Engineer: A methionine sits in a loop of our target, a bacterial membrane-bound inhibitor of c-type lysozyme, with nanobody side chains gathered around it. Both chains are numbered sequentially, without an antibody scheme.

Target: MKSTLLLFAIVLFMSCSTTKNTKESMDKAQNTAMETKKMIENGFLAGTISVSTAEGDCPFTIKVNGDEGSYFLDPINLDETYKIDGEKIWFTYNGLRMMNRCDKASPISIKEIQKRAE

Starting nanobody: QVQLQESGGGLVQAGGSLRLSCAASGNDISGSPMGWYRQAPGKEREFVAGITRSGSANYADSVKGRFTISRDNAKNTVYLQMNSLKPEDTAVYYCAVFRPYGATTVDDLFYWGQGTQVTVSS

Folding the sequences together gives this model.
């Protein structure tokens, strides 16, 4: 009787933990979908900061996934708090009429930027 | 200390050609992106052409197909071959070399030469 109750309690705790984790994961997914819809409706692009130490590369670029593949932008005014490899952002920008600083990326000036959950 | 020495400007008739050169010397500029900007009287300085370390070039729309940028990395020298020149190309042409660190505005991104005058007569 005690061992059966203990096994049932373990199963109940595992079931409760699984249900709680599933609900939390679903709530997070819904909040992310709402954020994405809001940001796109407000004209923001999703980007990911890419850091490179390779000679001749731009040290900090923004990777954007476009309809025909990904491309890279070279922000001349990226704030230090965003200079983290893999940092996800929402941003808006202006293209710049200037020489390219590296092969991969077109130079831009950031207008608005914020961290992105996913 | 970075030094930029421009040469090759002058007076030319419309349809003519000129070749500009700029030799860069100094610390921390070896293989830096290099290029050309120009300023006509009463106008702001505008981008003309740039070339990366690897030799990838980009151009202003107004000069595409007429101007060709090239570089000699061993000499830290950039060249601008200007063909089919128009009166609208009349300007002071400035050499620019990318500064590796510290700047966040376009004007502060580069070391600038003193400029060379190009005058295209009708």
């Amino acid at each position: 009787m005690k061992s059966t109750l203990l096994l049932f309690a373990i199963v109940l705790f595992m079931s409760c933990s699984t249900t709680k984790n599933t609900k939390e994961s679903m709530d997070k997914a819904q909040n992310t979908a709402m954020e994405t819809k809001k940001m796109i409706e407000n004209g923001f692009l999703a980007g990911t900061i890419s850091v490179s130490t390779a000679e001749g590369d731009c040290p900090f670029t923004i990777k954007v996934n476009g309809d025909e593949g990904s491309y890279f932008l070279d922000p001349i005014n990226l704030d230090e708090t965003y200079k983290i490899d893999g940092e996800k952002i929402w941003f808006t920008y202006n293209g710049l009429r200037m020489m390219n600083r590296c092969d991969k990326a077109s130079p831009i000036s950031i207008k608005e930027i914020q961290k992105r959950a996913e | 200390q970075v030094q930029l020495q421009e040469s090759g400007g002058g007076l030319v008739q419309a349809g003519g050609s000129l070749r500009l050169s700029c030799a860069a010397s100094g610390n921390d500029i070896s293989g830096s992106p290099m290029g050309w900007y120009r300023q006509a009287p009463g106008k702001e300085r505008e981008f003309v052409a740039g070339i990366t370390r690897s030799g990838s070039a980009n151009y202003a729309d107004s000069v595409k197909g007429r101007f060709t940028i090239s570089r000699d990395n061993a000499k830290n020298t950039v060249y601008l071959q200007m063909n089919s020149l128009k009166p609208e190309d009349t300007a002071v042409y400035y050499c620019a070399v990318f500064r590796p660190y510290g700047a966040t505005t376009v004007d502060d991104l580069f070391y600038w030469g003193q400029g060379t005058q190009v005058t295209v007569s009708s």

How do they meet?

Analyst: Every structure and binding outcome here is a prediction, not a measurement. That methionine is the target's Met99, contacted by the binder's Tyr37, Phe47, Asn58 and Phe110. The binder's Pro33 and Phe98 lie against target Arg101, its Thr52 and Ser54 hydrogen-bond to target Asp103, and its Arg53 forms a salt bridge with target Glu55.

Engineer: The first trial gives the binder threonine in place of Arg53, serine in place of Thr104 and tyrosine in place of Phe110. What happens?

Analyst: Predicted affinity is lower. Thr53 loses the salt bridge, while Ser104 still grazes target Ile76 and Tyr110 still rests on target Met99. The lost charge pair may matter, but no edit is isolated.

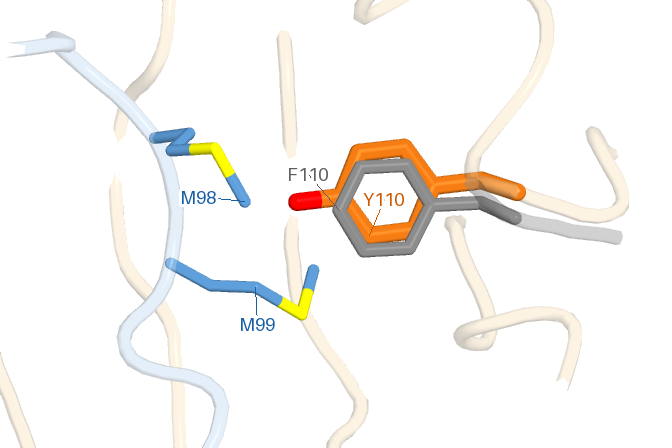
Tyrosine in place of Phe110 near target Met98 and Met99, with the old side chain gray, the new one orange and target residues blue. Each close-up shows one of several predicted models, with close polar atoms joined by dashes; only those that persist from model to model count as bonds in the text.

Engineer: What about aspartate in place of Thr52, alanine in place of Ser56 and isoleucine in place of Phe98?

Analyst: This underperforms in silico. Thr52 lies against target Asn100 and Cys102, whereas Asp52 only skims the loop and loses the bond to target Asp103, possibly through charge repulsion. Ala56 makes no lasting contact, and the Arg53 salt bridge disappears, though Ile98 reaches target Met99 as well as Arg101.

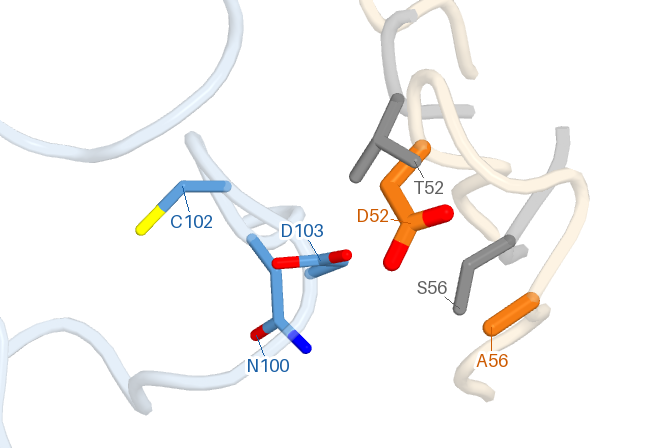
Aspartate in place of Thr52 and alanine in place of Ser56, with target Asn100, Cys102 and Asp103.

Engineer: And glutamine in place of Gly50 with glycine in place of Asn58, both in CDR2?

Analyst: Predicted binding is sharply reduced, and no reliable pose emerges. Glycine cannot make Asn58's hydrogen bonds to the backbone of target Met98 and Asn100. Gly50 also sits beside target Met99, where glutamine may not fit.

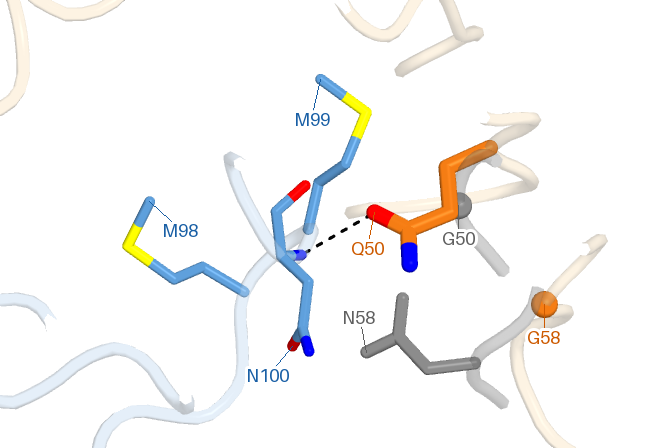
Glycine in place of Asn58 and glutamine in place of Gly50, with target Met98, Met99 and Asn100.

Engineer: Aspartate in place of Ser54, with serine in place of Asn58?

Analyst: That underperforms badly in silico, leaving the pose uncertain. Asp54 would put a negative charge where serine bonds to target Asp103, and the shorter Ser58 might not reach the target's backbone. Either could contribute.

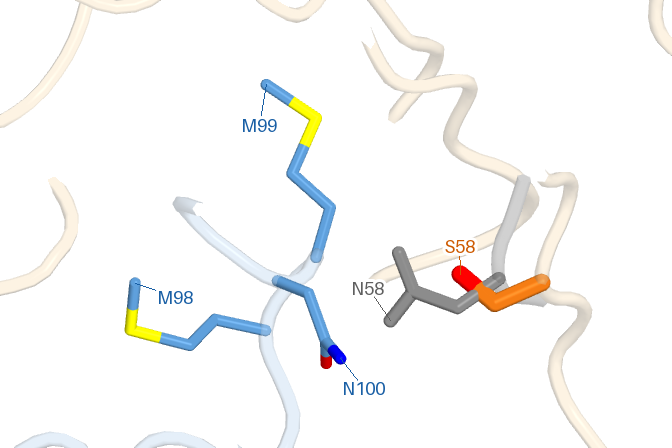
Serine in place of Asn58, with target Met98, Met99 and Asn100.

Engineer: How does glycine in place of Asn58 fare with histidine in place of Phe98?

Analyst: Predicted binding is essentially unchanged. Gly58 gives up the asparagine's contacts, His98 stays against target Arg101, and the binder's Thr104 picks up target Asn77. So Asn58 is dispensable here, which casts suspicion on Gln50 and Asp54 in the earlier pairs.

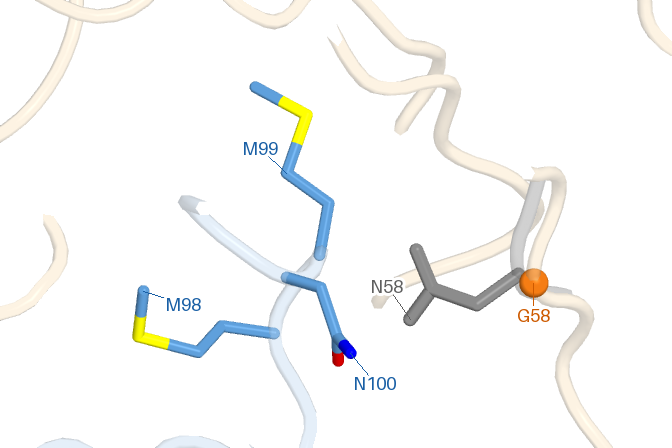
Glycine in place of Asn58, beside target Met98, Met99 and Asn100.

Engineer: Tyrosine in place of Phe98 alone, in CDR3?

Analyst: It outperforms the parent sequence in silico and is carried forward. The ring keeps target Arg101, adds contact with target Met98 and Met99, and gains a hydrogen bond to the Met99 backbone. The added hydroxyl plausibly anchors it there.

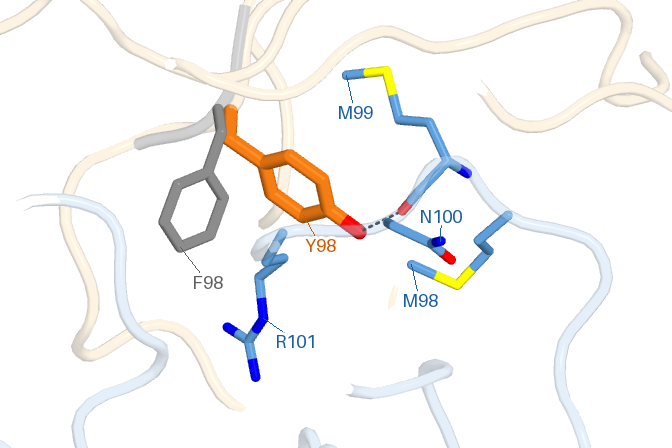
Tyrosine in place of Phe98, with target Met98, Met99, Asn100 and Arg101.

Engineer: Next come arginine in place of Ser56 and arginine in place of Thr104.

Analyst: Predicted affinity stays about level. Arg56 lies against target Asp103, which serine only grazes, and the binder's Thr52 also closes on it. Arg104 merely brushes target Ile76. The added contact brings no evident gain.

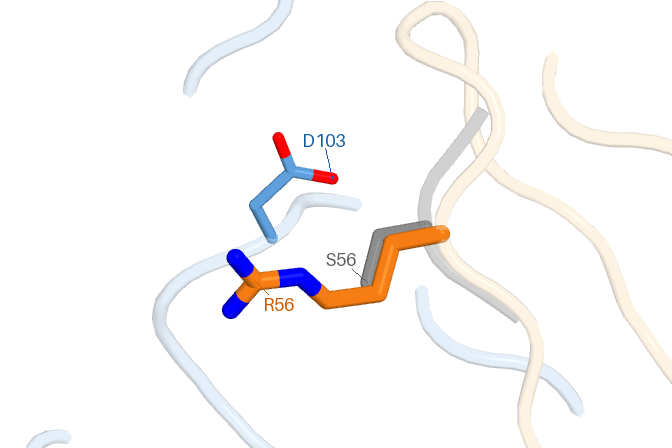
Arginine in place of Ser56, with target Asp103.

Engineer: What does proline in place of Ala96 do?

Analyst: Predicted affinity is much lower. Both residues just skim target Met99, so contacts don't explain it. Proline lacks a backbone amide hydrogen and may distort the strand leading into CDR3.

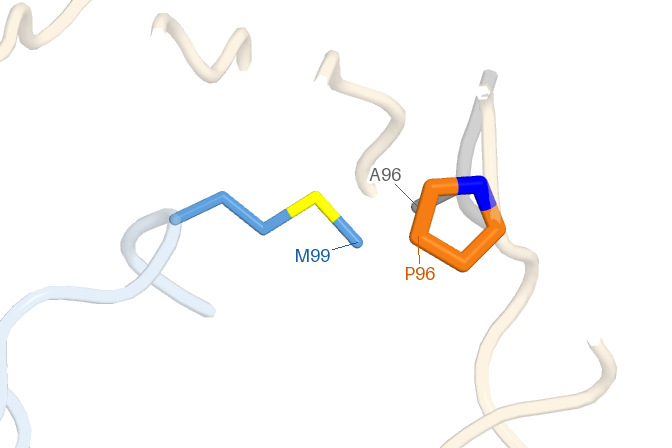
Proline in place of Ala96, near target Met99.

Engineer: And arginine in place of Ser56 by itself?

Analyst: Predicted binding holds steady. The arginine settles against target Asp103 and hydrogen-bonds to its backbone, but forms no salt bridge. The cost of restraining a flexible side chain may offset the gain. The parent sequence keeps serine.

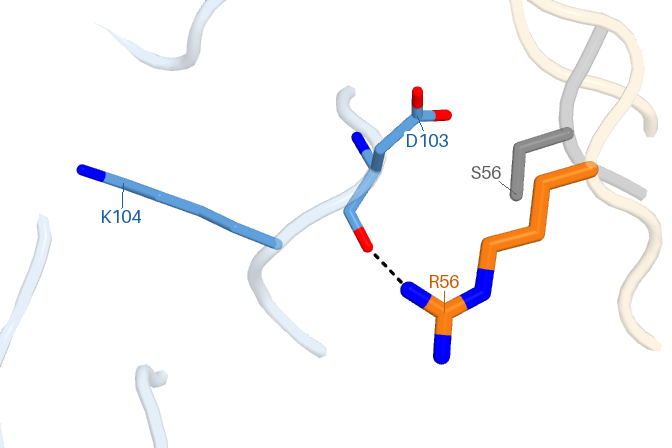
Arginine in place of Ser56, with target Asp103 and Lys104.

Engineer: Now tyrosine in place of Met34, arginine in place of Ser56 and tryptophan in place of Tyr101?

Analyst: The combination underperforms in silico. Position 34 still grazes target Met99, Arg56 again meets target Asp103, and neither ring at binder position 101 holds a contact. The contacts offer no clear cause.

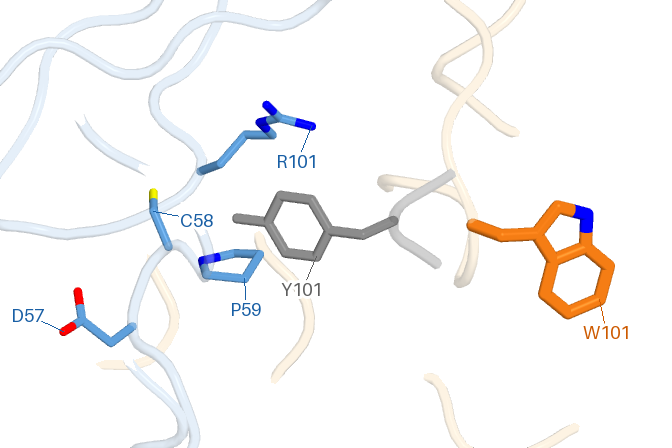
Tryptophan in place of Tyr101, with target Asp57, Cys58, Pro59 and Arg101.

Engineer: What about serine in place of Arg53, methionine in place of Tyr98 and tryptophan in place of Tyr101?

Analyst: Predicted binding is improved, and all three enter the parent sequence. Ser53 gives up the salt bridge, and the binder's Met98 retains only target Arg101. But Trp101 now lies against target Cys58, Pro59 and Arg101, a surface suited to a broad ring. Perhaps replacing Tyr98 lets it settle there, though the credit belongs to the set.

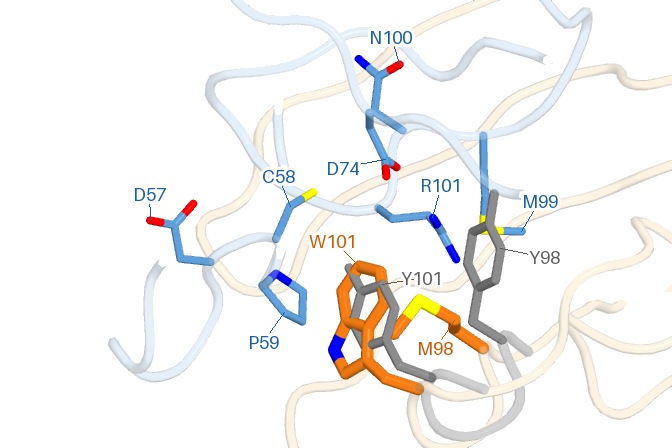
Tryptophan in place of Tyr101 and methionine in place of Tyr98, with target residues including Cys58, Pro59, Met99 and Arg101.

Engineer: Tryptophan in place of Thr52?

Analyst: Predicted affinity falls steeply, with no dependable pose. Threonine fits against target Asn100 and Cys102 while bonding to Asp103. Tryptophan removes that hydroxyl and is probably too bulky.

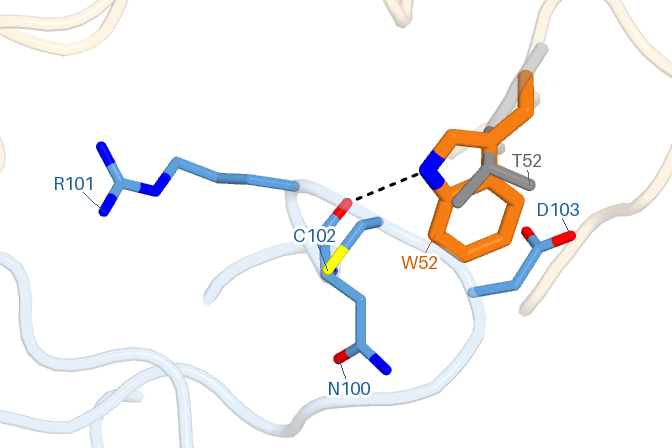
Tryptophan in place of Thr52, with target Asn100, Arg101, Cys102 and Asp103.

Engineer: Valine in place of Gly35, in CDR1?

Analyst: It underperforms severely in silico, and the pose is unresolved. Gly35 only brushes target Met99, but its lack of a side chain may leave room that the methionine needs.

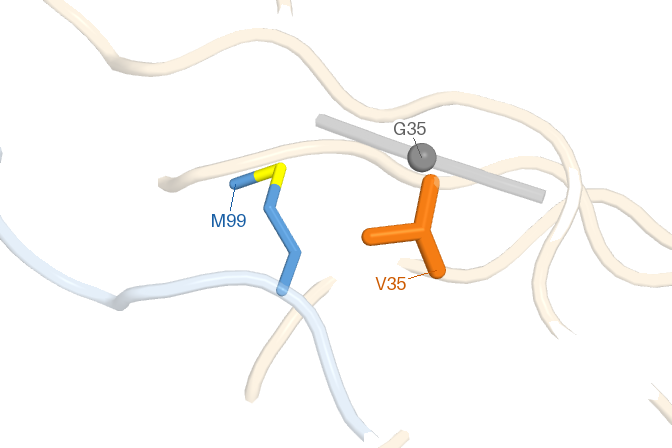
Valine in place of Gly35, beside target Met99.

Engineer: Then glutamine in place of Pro33, arginine in place of Thr52 and arginine in place of Ser54?

Analyst: Predicted binding is greatly reduced, without a credible pose. The edits replace the proline against target Arg101 and both hydroxyls bonding to target Asp103. Arginines complement that aspartate's charge, but may be too long for the space.

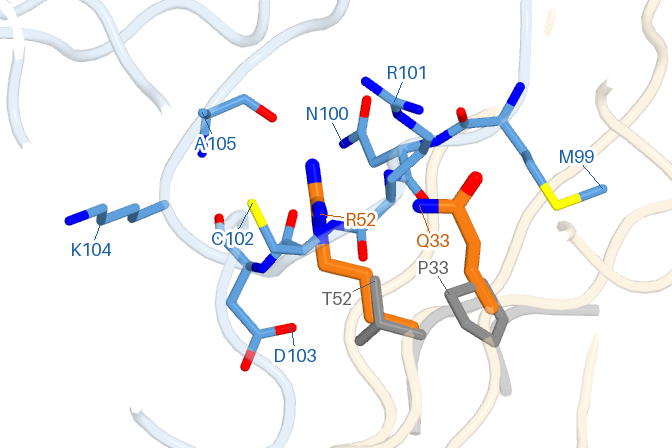
Arginine in place of Thr52 and glutamine in place of Pro33, laid onto the parent sequence's pose, with target Asn100, Arg101, Cys102 and Asp103.

Engineer: Tyrosine in place of Met34, alone?

Analyst: There is little change in predicted affinity, so methionine stays. Either residue makes only glancing contact with target Met99, and the side chain probably points into the nanobody.

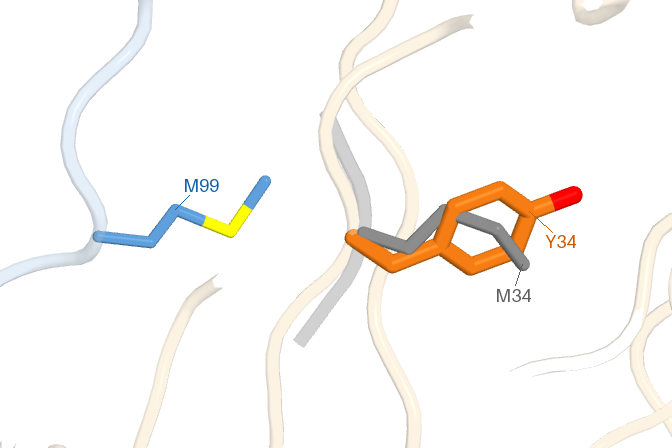
Tyrosine in place of Met34, near target Met99.

Engineer: And tyrosine in place of Met34 together with arginine in place of Thr104?

Analyst: Predicted affinity is far lower. The light contacts with target Met99 and Ile76 persist, but the pose shifts and the binder's Asn58 no longer rests on Met99. Since Tyr34 alone is tolerated, Arg104 or the pairing seems responsible, although an earlier parent sequence accepts Arg104 alongside Arg56.

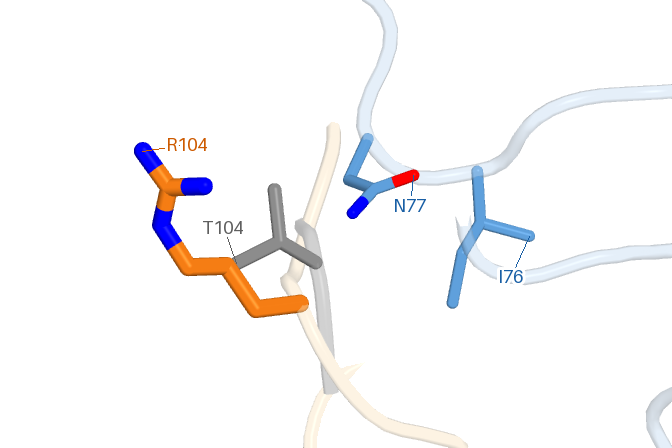
Arginine in place of Thr104, with the old binder laid onto the new pose, near target Ile76 and Asn77.

Engineer: Glutamine in place of Ser53, with valine in place of Ala103?

Analyst: The pair outperforms the parent sequence in silico, and both are kept. Gln53 reaches lightly to target Glu55 and Gly56, where serine holds no contact. Val103 loses alanine's faint touch on target Ile76, while the binder's Val106 gains target Asn77. CDR3 may be settling differently, but neither edit is isolated.

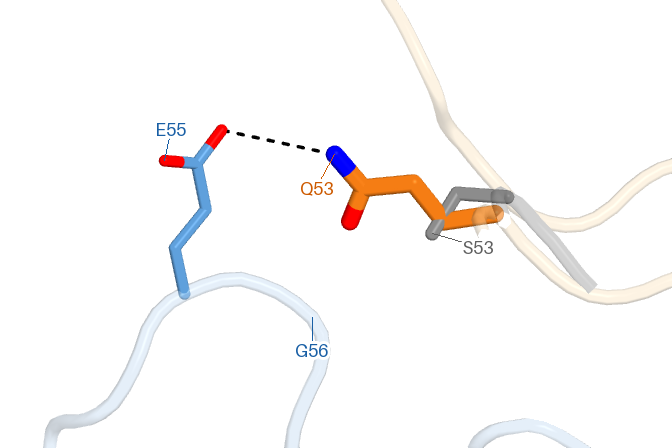
Glutamine in place of Ser53, with target Glu55 and Gly56.

Engineer: What about glutamine in place of Pro33, tyrosine in place of Val106 and valine in place of Phe110?

Analyst: Predicted binding is heavily reduced. Gln33 keeps target Arg101 and adds a bond to its backbone, but Tyr106 loses target Asn77, and Val110 scarcely reaches target Met99. The binder's Tyr37 shifts its packing from target Met98 to Met99. The lost nonpolar contact may outweigh the bonds and contacts gained.

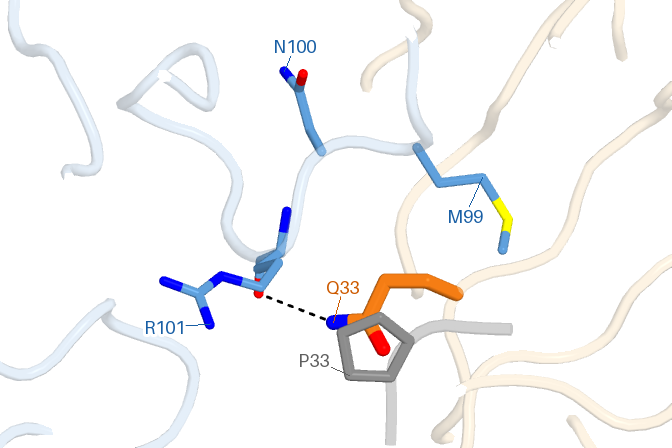
Glutamine in place of Pro33, with target Met99, Asn100 and Arg101.

Engineer: Which design is best overall?

Analyst: The one with glutamine in place of Arg53, methionine in place of Phe98, tryptophan in place of Tyr101 and valine in place of Ala103. It far outperforms the start in silico, with a confidently predicted interface.

Its sequence: QVQLQESGGGLVQAGGSLRLSCAASGNDISGSPMGWYRQAPGKEREFVAGITQSGSANYADSVKGRFTISRDNAKNTVYLQMNSLKPEDTAVYYCAVMRPWGVTTVDDLFYWGQGTQVTVSS

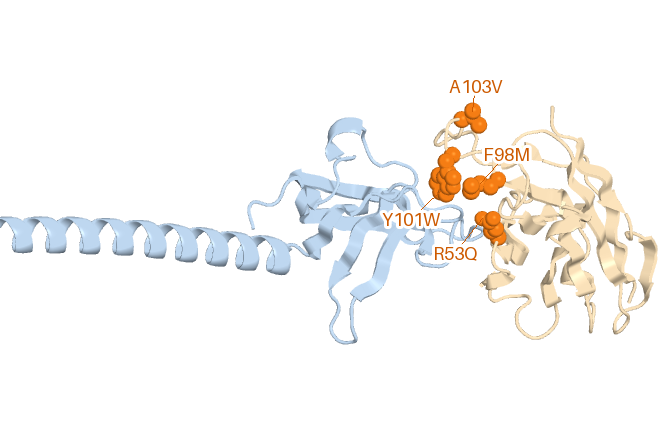
The whole final complex, with the target pale blue, the binder pale orange and side chains that differ from the start as orange spheres.

Engineer: So what does this target want from a binder?

Analyst: The predictions favor aromatic and nonpolar side chains around target Met98 and Met99, supplied by the binder's Tyr37, Phe47, Leu109 and Phe110, with glycine leaving room at 35 and probably 50. They favor small hydroxyl side chains at 52 and 54 for target Asp103. The binder's Pro33, Met98 and Trp101 cover target Arg101, with the tryptophan extending to Cys58 and Pro59 in this combination, while its Val106 meets target Asn77. The binder's Asn58 bonds to the target backbone but can be spared in at least one setting, as can the salt bridge from position 53.

They argue against bulk at binder positions 35 and 52 and proline at 96. Less certainly, because those edits come in groups, they disfavor charged residues at 52 and 54, arginine at 104 alongside Tyr34, and shrinking Phe110.